# Fitting a nanobody to a CBS domain protein

Exposed hydrocarbon and charge make conflicting demands on a binder: the first gains from being covered, while the second resists losing its water unless a partner takes over. This site, on a CBS domain-containing protein from Archangium, mixes the two, with aliphatic side chains interspersed among arginines and aspartates. All structures and effects on binding here come from computation, not experiment.

Target: MWVRDVMARGVAVVRPETSFREAVARMRQSRCPLVVVWDGQDIHGLVTMRALVLGAEAWAQGYPIHGVGDVVSHDFILTHEGEAVTELARRLIHAGARRAIVVDGDMRAVGLVSPLELARVDTTGRASELGPQHPPHQDAEAP

Starting nanobody: QVQLVESGGGLVQPGRSLRLSCAASGYSSRIILMAWYRQAPGKQRELVASILIYGATLYADSVKGRFTISRDNGKNTVYLQMNSLKPEDTAVYYCNVDDSDYWGQGTQVTVSS

In silico complex, binder last:
Amino acid sequence: MWVRDVMARGVAVVRPETSFREAVARMRQSRCPLVVVWDGQDIHGLVTMRALVLGAEAWAQGYPIHGVGDVVSHDFILTHEGEAVTELARRLIHAGARRAIVVDGDMRAVGLVSPLELARVDTTGRASELGPQHPPHQDAEAP
Amino acid sequence: QVQLVESGGGLVQPGRSLRLSCAASGYSSRIILMAWYRQAPGKQRELVASILIYGATLYADSVKGRFTISRDNGKNTVYLQMNSLKPEDTAVYYCNVDDSDYWGQGTQVTVSS
């Protein structure tokens, strides 16, 4: 079973200078609870709705932040569509990372693998559900 | 390896204070967002407070004015000062970094007579 078989598709991709409000809008248009930040060459990382909300609050309070690039999490590894899911799971455990960004040959984000996507594989076959199955708080849930 | 270690919980009487701490280790980059969550028996885990690396904070309405979140960026450690504790604050408290799916064991806080 390959990463392409389990990855969440339609992840929103924004630039580091993207405003918090625009990133929220892009996240709401996607079915992923995360936004990937990419500068045209490199993946900077991930931003959750909670980080966007608190980033917007900080900006409104006058903290020296300018866009989503200032609240990017680096807690990820990179993968590709052709990696075996078992190898990716091993790499995630070894790295202590909970999420992987799936990239193509141009370093463009084409998908996401999180504990939710991996859990769907463990339930014997593929679930047709495309959204997260986490509680309403969302984008992180301890097992 | 990434590790989150919560401490500072205990059994206290209403009106008393506790200070929780959580040390995060094994992270190769700076931690942008740190947070405290809690989960009471039979309830969903809820956000209590969060703090950005820049110092901006956000609190749940139920704890505003009583709880203070702070962090030491040099130690990758987040704190929760809990004053004027109420029985409703009884829960297992968890820290979280960068909204990850990784959780530590948590620390029990029990507020009762």
């Amino acid at each position: 079973m390959w990463v392409r078989d389990v990855m969440a598709r339609g992840v929103a991709v924004v630039r580091p200078e993207t405003s918090f409000r625009e990133a929220v809008a892009r996240m709401r248009q996607s079915r992923c609870p995360l936004v990937v930040v990419w500068d045209g060459q490199d993946i900077h990382g991930l931003v959750t709705m909670r980080a966007l909300v608190l980033g917007a609050e900080a900006w409104a309070q006058g903290y020296p932040i300018h866009g989503v690039g200032d609240v990017v999490s680096h807690d990820f590894i990179l993968t590709h569509e052709g990696e075996a899911v078992t190898e990716l799971a091993r790499r995630l455990i070894h790295a202590g990372a909970r999420r992987a960004i799936v990239v193509d040959g141009d370093m463009r984000a084409v998908g996401l693998v999180s504990p939710l996507e991996l859990a769907r594989v463990d339930t014997t076959g593929r679930a047709s559900e495309l959204g997260p199955q986490h509680p309403p708080h969302q984008d992180a849930e301890a097992p | 390896q990434v590790q989150l270690v919560e401490s500072g919980g205990g059994l206290v009487q209403p009106g008393r204070s506790l200070r929780l701490s959580c040390a995060a280790s094994g992270y190769s980059s700076r931690i942008i967002l740190m947070a405290w969550y809690r989960q009471a028996p039979g309830k969903q885990r809820e956000l209590v407070a969060s703090i950005l690396i820049y110092g901006a904070t956000l609190y749940a309405d139920s704890v505003k004015g009583r709880f203070t979140i702070s962090r030491d960026n040099g130690k990758n450690t987040v704190y929760l000062q809990m004053n004027s504790l109420k029985p409703e604050d009884t829960a297992v408290y968890y820290c979280n970094v960068d909204d990850s799916d990784y959780w530590g064991q948590g620390t029990q806080v029990t507020v009762s007579s």

Numbering is sequential along each chain and follows no antibody scheme. Initially, the binder's CDR2 lies against target L54, A58, Y63 and I65, and its CDR1 reaches target V71. The acidic CDR3 runs past target S73, R98 and R99, while binder L33, Y37, L47 and D99 gather around target R50. Each round alters the working design, meaning the best so far.

## Round 1: I51W

Set against the working design, I51W comes out far behind in predicted affinity. Binder I51, in CDR2, only grazes target L54, and the variant has no reliable pose. This position usually faces into the nanobody fold, so an indole may distort the loop's base.

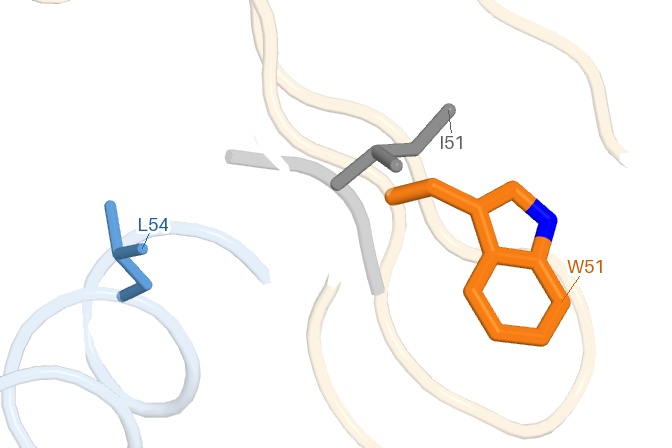
Binder I51W beside target L54, with the old side chain gray, the new one orange and the target blue. These views use one predicted model apiece and draw its polar contacts as dashes; the text goes by what most predictions agree on, which may be fewer bonds.

## Round 2: L52I and S100N

With L52I and S100N together, predicted binding stays about the same. In CDR2, isoleucine keeps the leucine's contact with target L54 and adds V71. In CDR3, serine merely brushes target D75 and R99, whereas asparagine rests against target R98, and binder D98 gains a hydrogen bond to target S73. The extra contacts bring no net benefit, and we keep neither change.

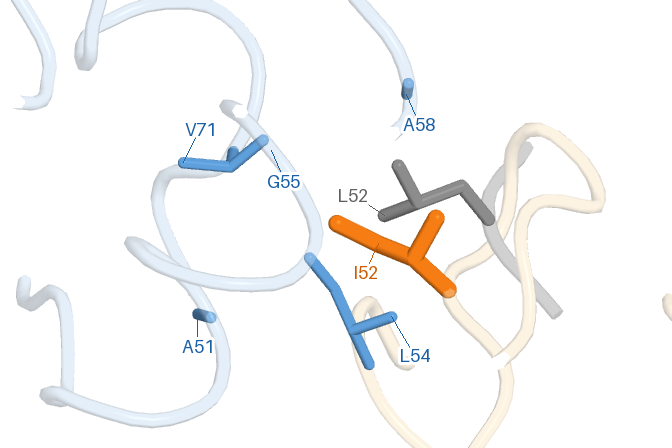
Binder L52I among target A51, L54, G55, A58 and V71.

## Round 3: L52R

L52R gives a large loss of predicted affinity. The leucine's contact with target L54 is purely hydrophobic, and arginine yields no credible complex. The position seems to accept a similar aliphatic shape, but not a long, charged chain that is costly to bury.

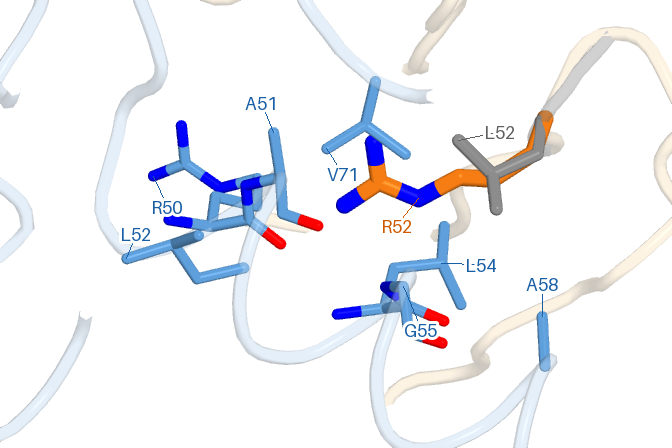
Binder L52R, superposed on the earlier pose, near target R50, A51, L54 and V71.

## Round 4: D101K

The modelled consequence of D101K is greatly weakened binding. This CDR3 aspartate sits against target P115, and with lysine the binder cannot be placed with confidence. Target R98 and R99 are nearby, so reversing the charge plausibly turns attraction into repulsion.

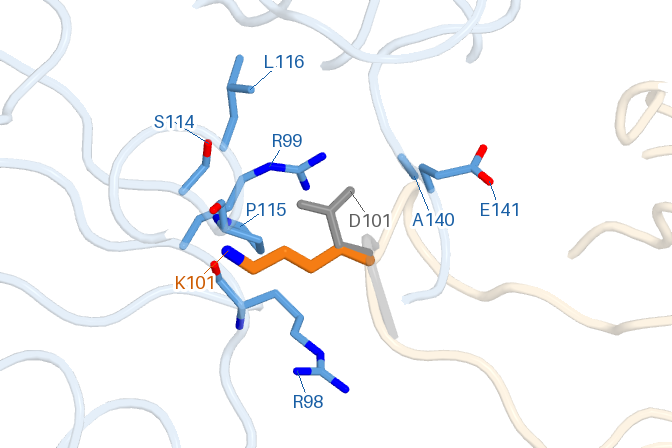
Binder D101K, overlaid on the earlier pose, with target R98, R99 and P115.

## Round 5: Y102Q

The calculation places Y102Q about level with the working design. The CDR3 tyrosine lies against target R98, which glutamine scarcely reaches. The pose shifts, and binder D98 loses contact with target S73. The ring appears dispensable, but without a gain we retain it.

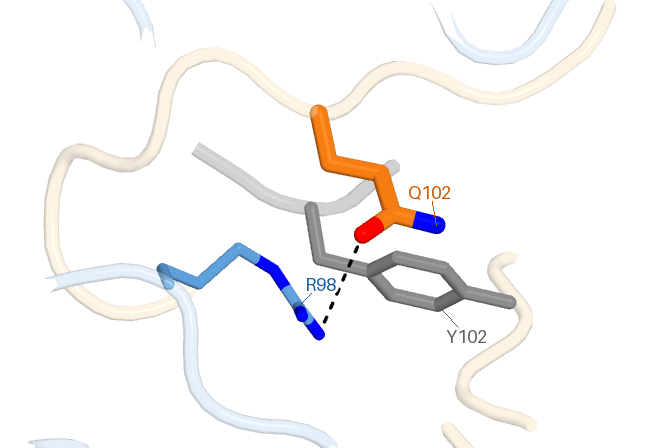
Binder Y102Q beside target R98.

## Round 6: D99T

If D99T is introduced, the predicted verdict is severe impairment. Binder D99, in CDR3, forms a salt bridge with target R50 and hydrogen-bonds to T48, while its backbone bonds to target R99. The threonine variant finds no dependable pose. A hydroxyl can still hydrogen-bond but cannot balance an arginine's charge, which likely explains the loss.

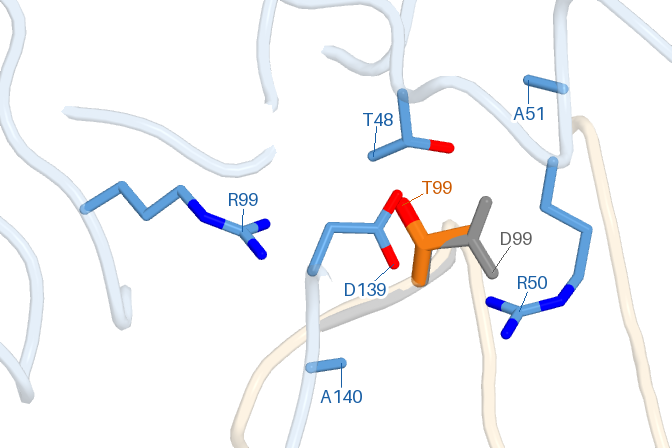
Binder D99T, set onto the earlier pose, near target T48, R50 and R99.

## Round 7: Y102W

In computed affinity, Y102W comes out roughly even with the working design. Tryptophan leans on target R98 as tyrosine does, and binder S100 now touches that arginine too. Aromatic faces suit guanidinium groups, yet neither enlarging nor removing this ring matters much. Tyrosine stays.

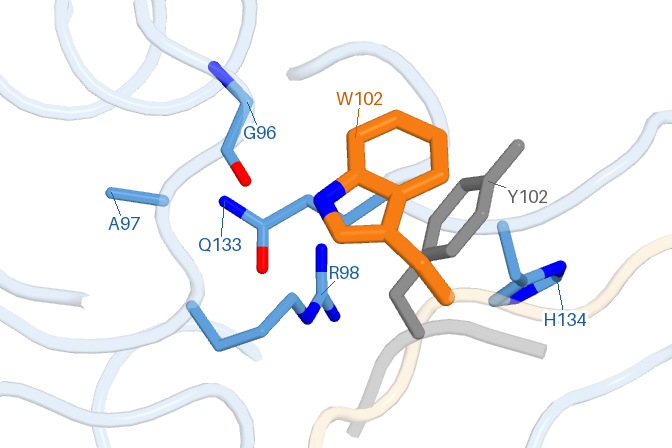
Binder Y102W with target G96, A97 and R98.

## Round 8: D98W and Y102N

For the variant with D98W and Y102N, binding is expected to deteriorate sharply. These CDR3 residues originally contact target S73 and R98, respectively, and the variant has no trustworthy pose. Since position 102 tolerates glutamine, I suspect the bulky indole replacing a small acid, although neither change is tested alone.

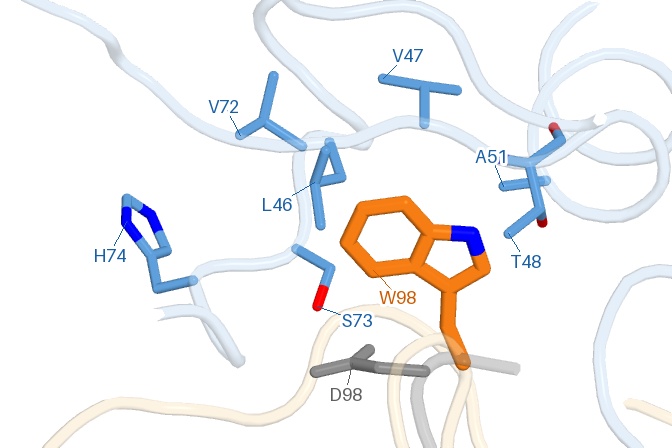
Binder D98W, superposed on the earlier pose, among target T48, V72, S73 and H74.

## Round 9: L52I and D98S

Combining L52I with D98S brings a large predicted loss of affinity. Without a convincing pose, the original contacts, binder L52 with target L54 and binder D98 with target S73, cannot be followed. L52I is tolerated in round 2, so suspicion falls on removing the carboxylate. Both small and large replacements at 98 now accompany losses, though always with a second change.

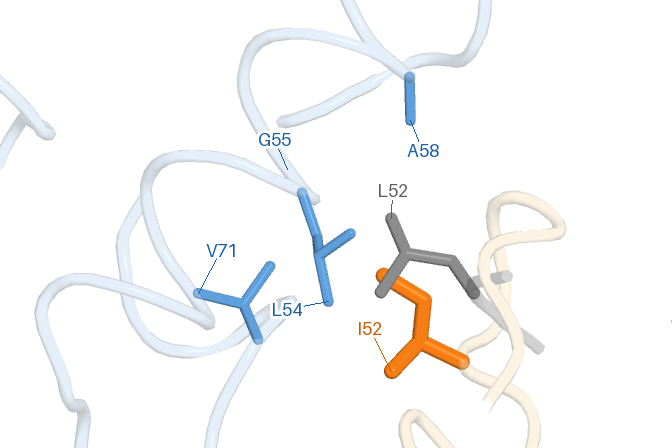
Binder L52I near target L54, G55, A58 and V71.

## Round 10: Y54S and Y102T

The computed result of Y54S with Y102T is much weaker binding. Binder Y54, in CDR2, covers target I65 and D70 and hydrogen-bonds to the D70 backbone, while Y102 meets target R98. No reliable pose survives. Serine lacks both the surface and the reach of tyrosine, making Y54S the likelier cause, but threonine at 102 may contribute.

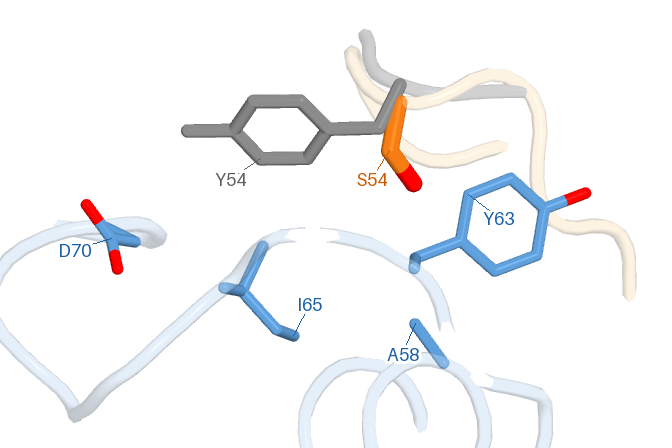
Binder Y54S, overlaid on the earlier pose, with target Y63, I65 and D70.

## Round 11: G55D and S100A

G55D with S100A is predicted to fall below the working design. Binder G55, in CDR2, only skims target Y63, as S100 does target D75 and R99, and the variant's pose is uncertain. Such faint contacts do not explain the decline. The CDR2 turn may need glycine's flexibility, or the serine hydroxyl may matter.

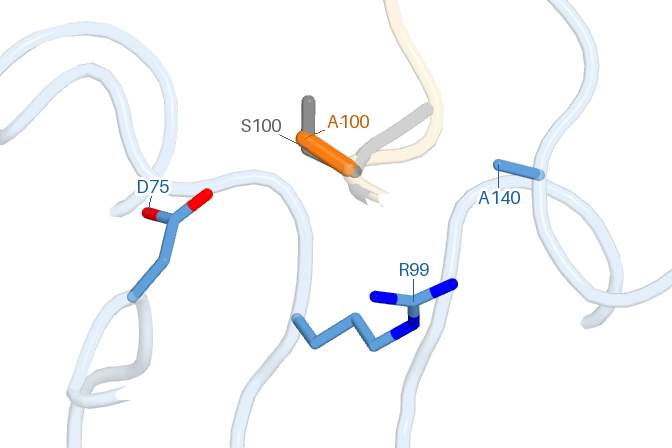
Binder S100A, placed on the earlier pose, near target D75, R99 and A140.

## Round 12: S100N

If S100N is made alone, the prediction is improved binding. As in round 2, the longer amide reaches target R98, beyond the serine's glancing contacts, and binder D98 gains its hydrogen bond to target S73. A neutral polar group plausibly suits a spot between an aspartate and arginines. In hindsight, L52I seems to offset this benefit. S100N enters the working design.

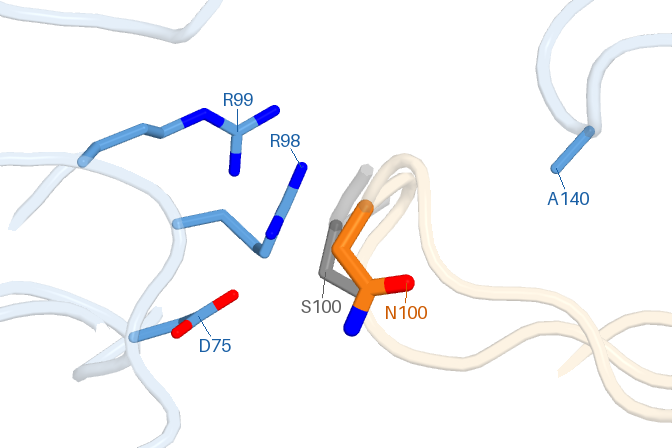
Binder S100N among target D75, R98 and R99.

## Round 13: S29F

Against the updated working design, S29F comes out ahead in predicted affinity. The CDR1 serine touches target H74, and phenylalanine extends across both H74 and D75. The pose shifts, and binder N100 gains a hydrogen bond to D75. The benefit may come from the ring's broader surface, the repositioning, or both. We carry S29F forward.

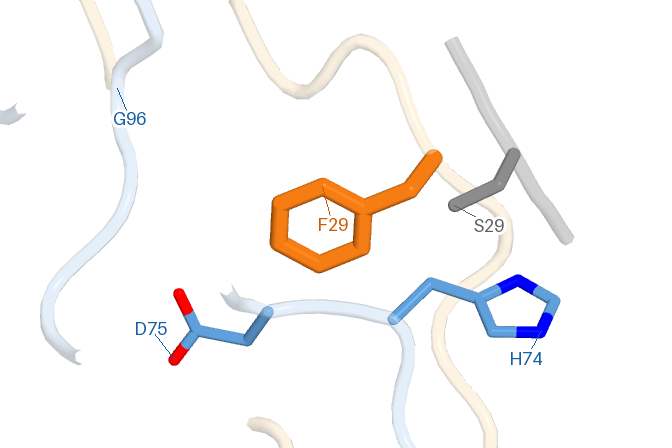
Binder S29F with target H74, D75 and G96.

## Round 14: I32N

For I32N, modelled binding deteriorates greatly. In the working design, this CDR1 isoleucine nestles against target V71 and S73. Asparagine contacts V71 and V72 and even hydrogen-bonds to the V71 backbone. That bond probably cannot repay the cost of dehydrating an amide and giving up hydrocarbon packing against valine. Isoleucine stays.

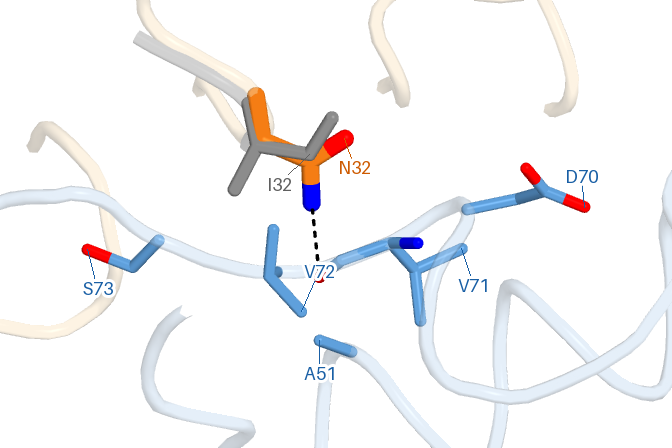
Binder I32N beside target V71, V72 and S73.

## Round 15: A56F and L58M

A56F with L58M yields a predicted affinity gain. Both lie in CDR2. Alanine at 56 reaches target A58 and Y63, and phenylalanine adds target L54, E57 and Q61. Methionine at 58 preserves the leucine's contact with target L54 and adds E57. Together they cover more of the helix, presumably shielding its nonpolar surface, though their contributions cannot be separated. We keep both.

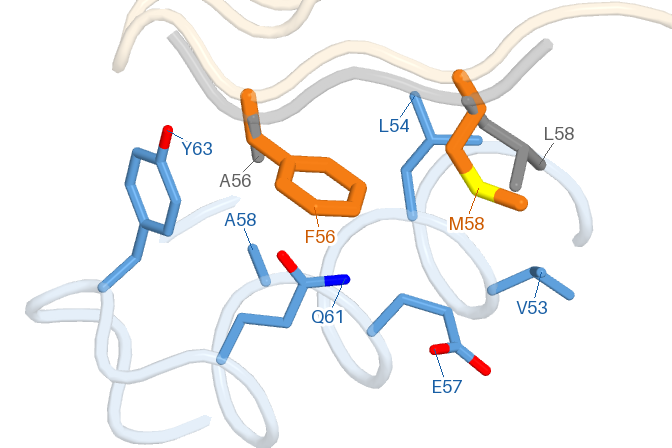
Binder A56F and L58M against target L54, E57, A58, Q61 and Y63.

## The resulting design

The best design carries S29F, A56F, L58M and S100N. It has a confidently modelled interface and is predicted to bind far better than the starting nanobody.

Final sequence: QVQLVESGGGLVQPGRSLRLSCAASGYSFRIILMAWYRQAPGKQRELVASILIYGFTMYADSVKGRFTISRDNGKNTVYLQMNSLKPEDTAVYYCNVDDNDYWGQGTQVTVSS

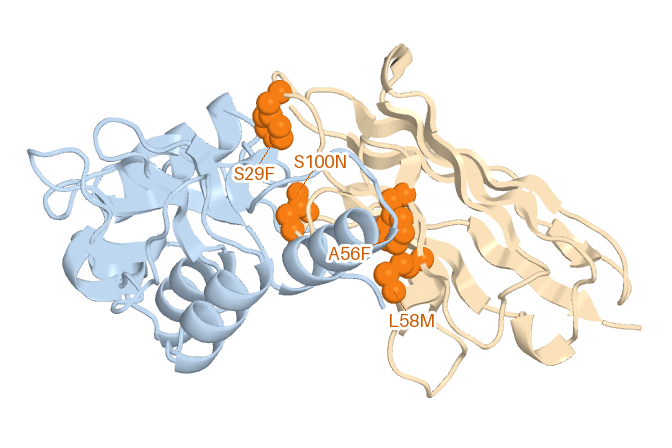
The final complex, target pale blue and binder pale orange, with side chains that differ from the start as orange spheres.

## What this target wants

The predictions favor an acidic CDR3 facing the target's arginines. Binder D99 pairs with target R50 and T48, and D101 forms a salt bridge with target R98 in the final model. Binder D98 hydrogen-bonds to target S73 and also looks worth keeping, on less direct evidence. Asparagine at binder 100 links target D75 and R98, while position 102 accepts tyrosine, tryptophan or glutamine. Binder L33, Y37 and L47 flank target R50 but remain untested.

Elsewhere, the models prefer nonpolar coverage: binder I32 on target V71, binder L52 and the F56–M58 pair on the helix bearing target L54, and binder F29 over target H74 and D75. Binder Y54 probably belongs here too, covering target I65 while bonding to the D70 backbone.

They disfavor tryptophan at binder 51, arginine at 52, asparagine at 32, and removing or reversing the charge at 99 or 101. An added contact or hydrogen bond is no guarantee of a predicted gain, because the side chain must also suit the chemistry around it.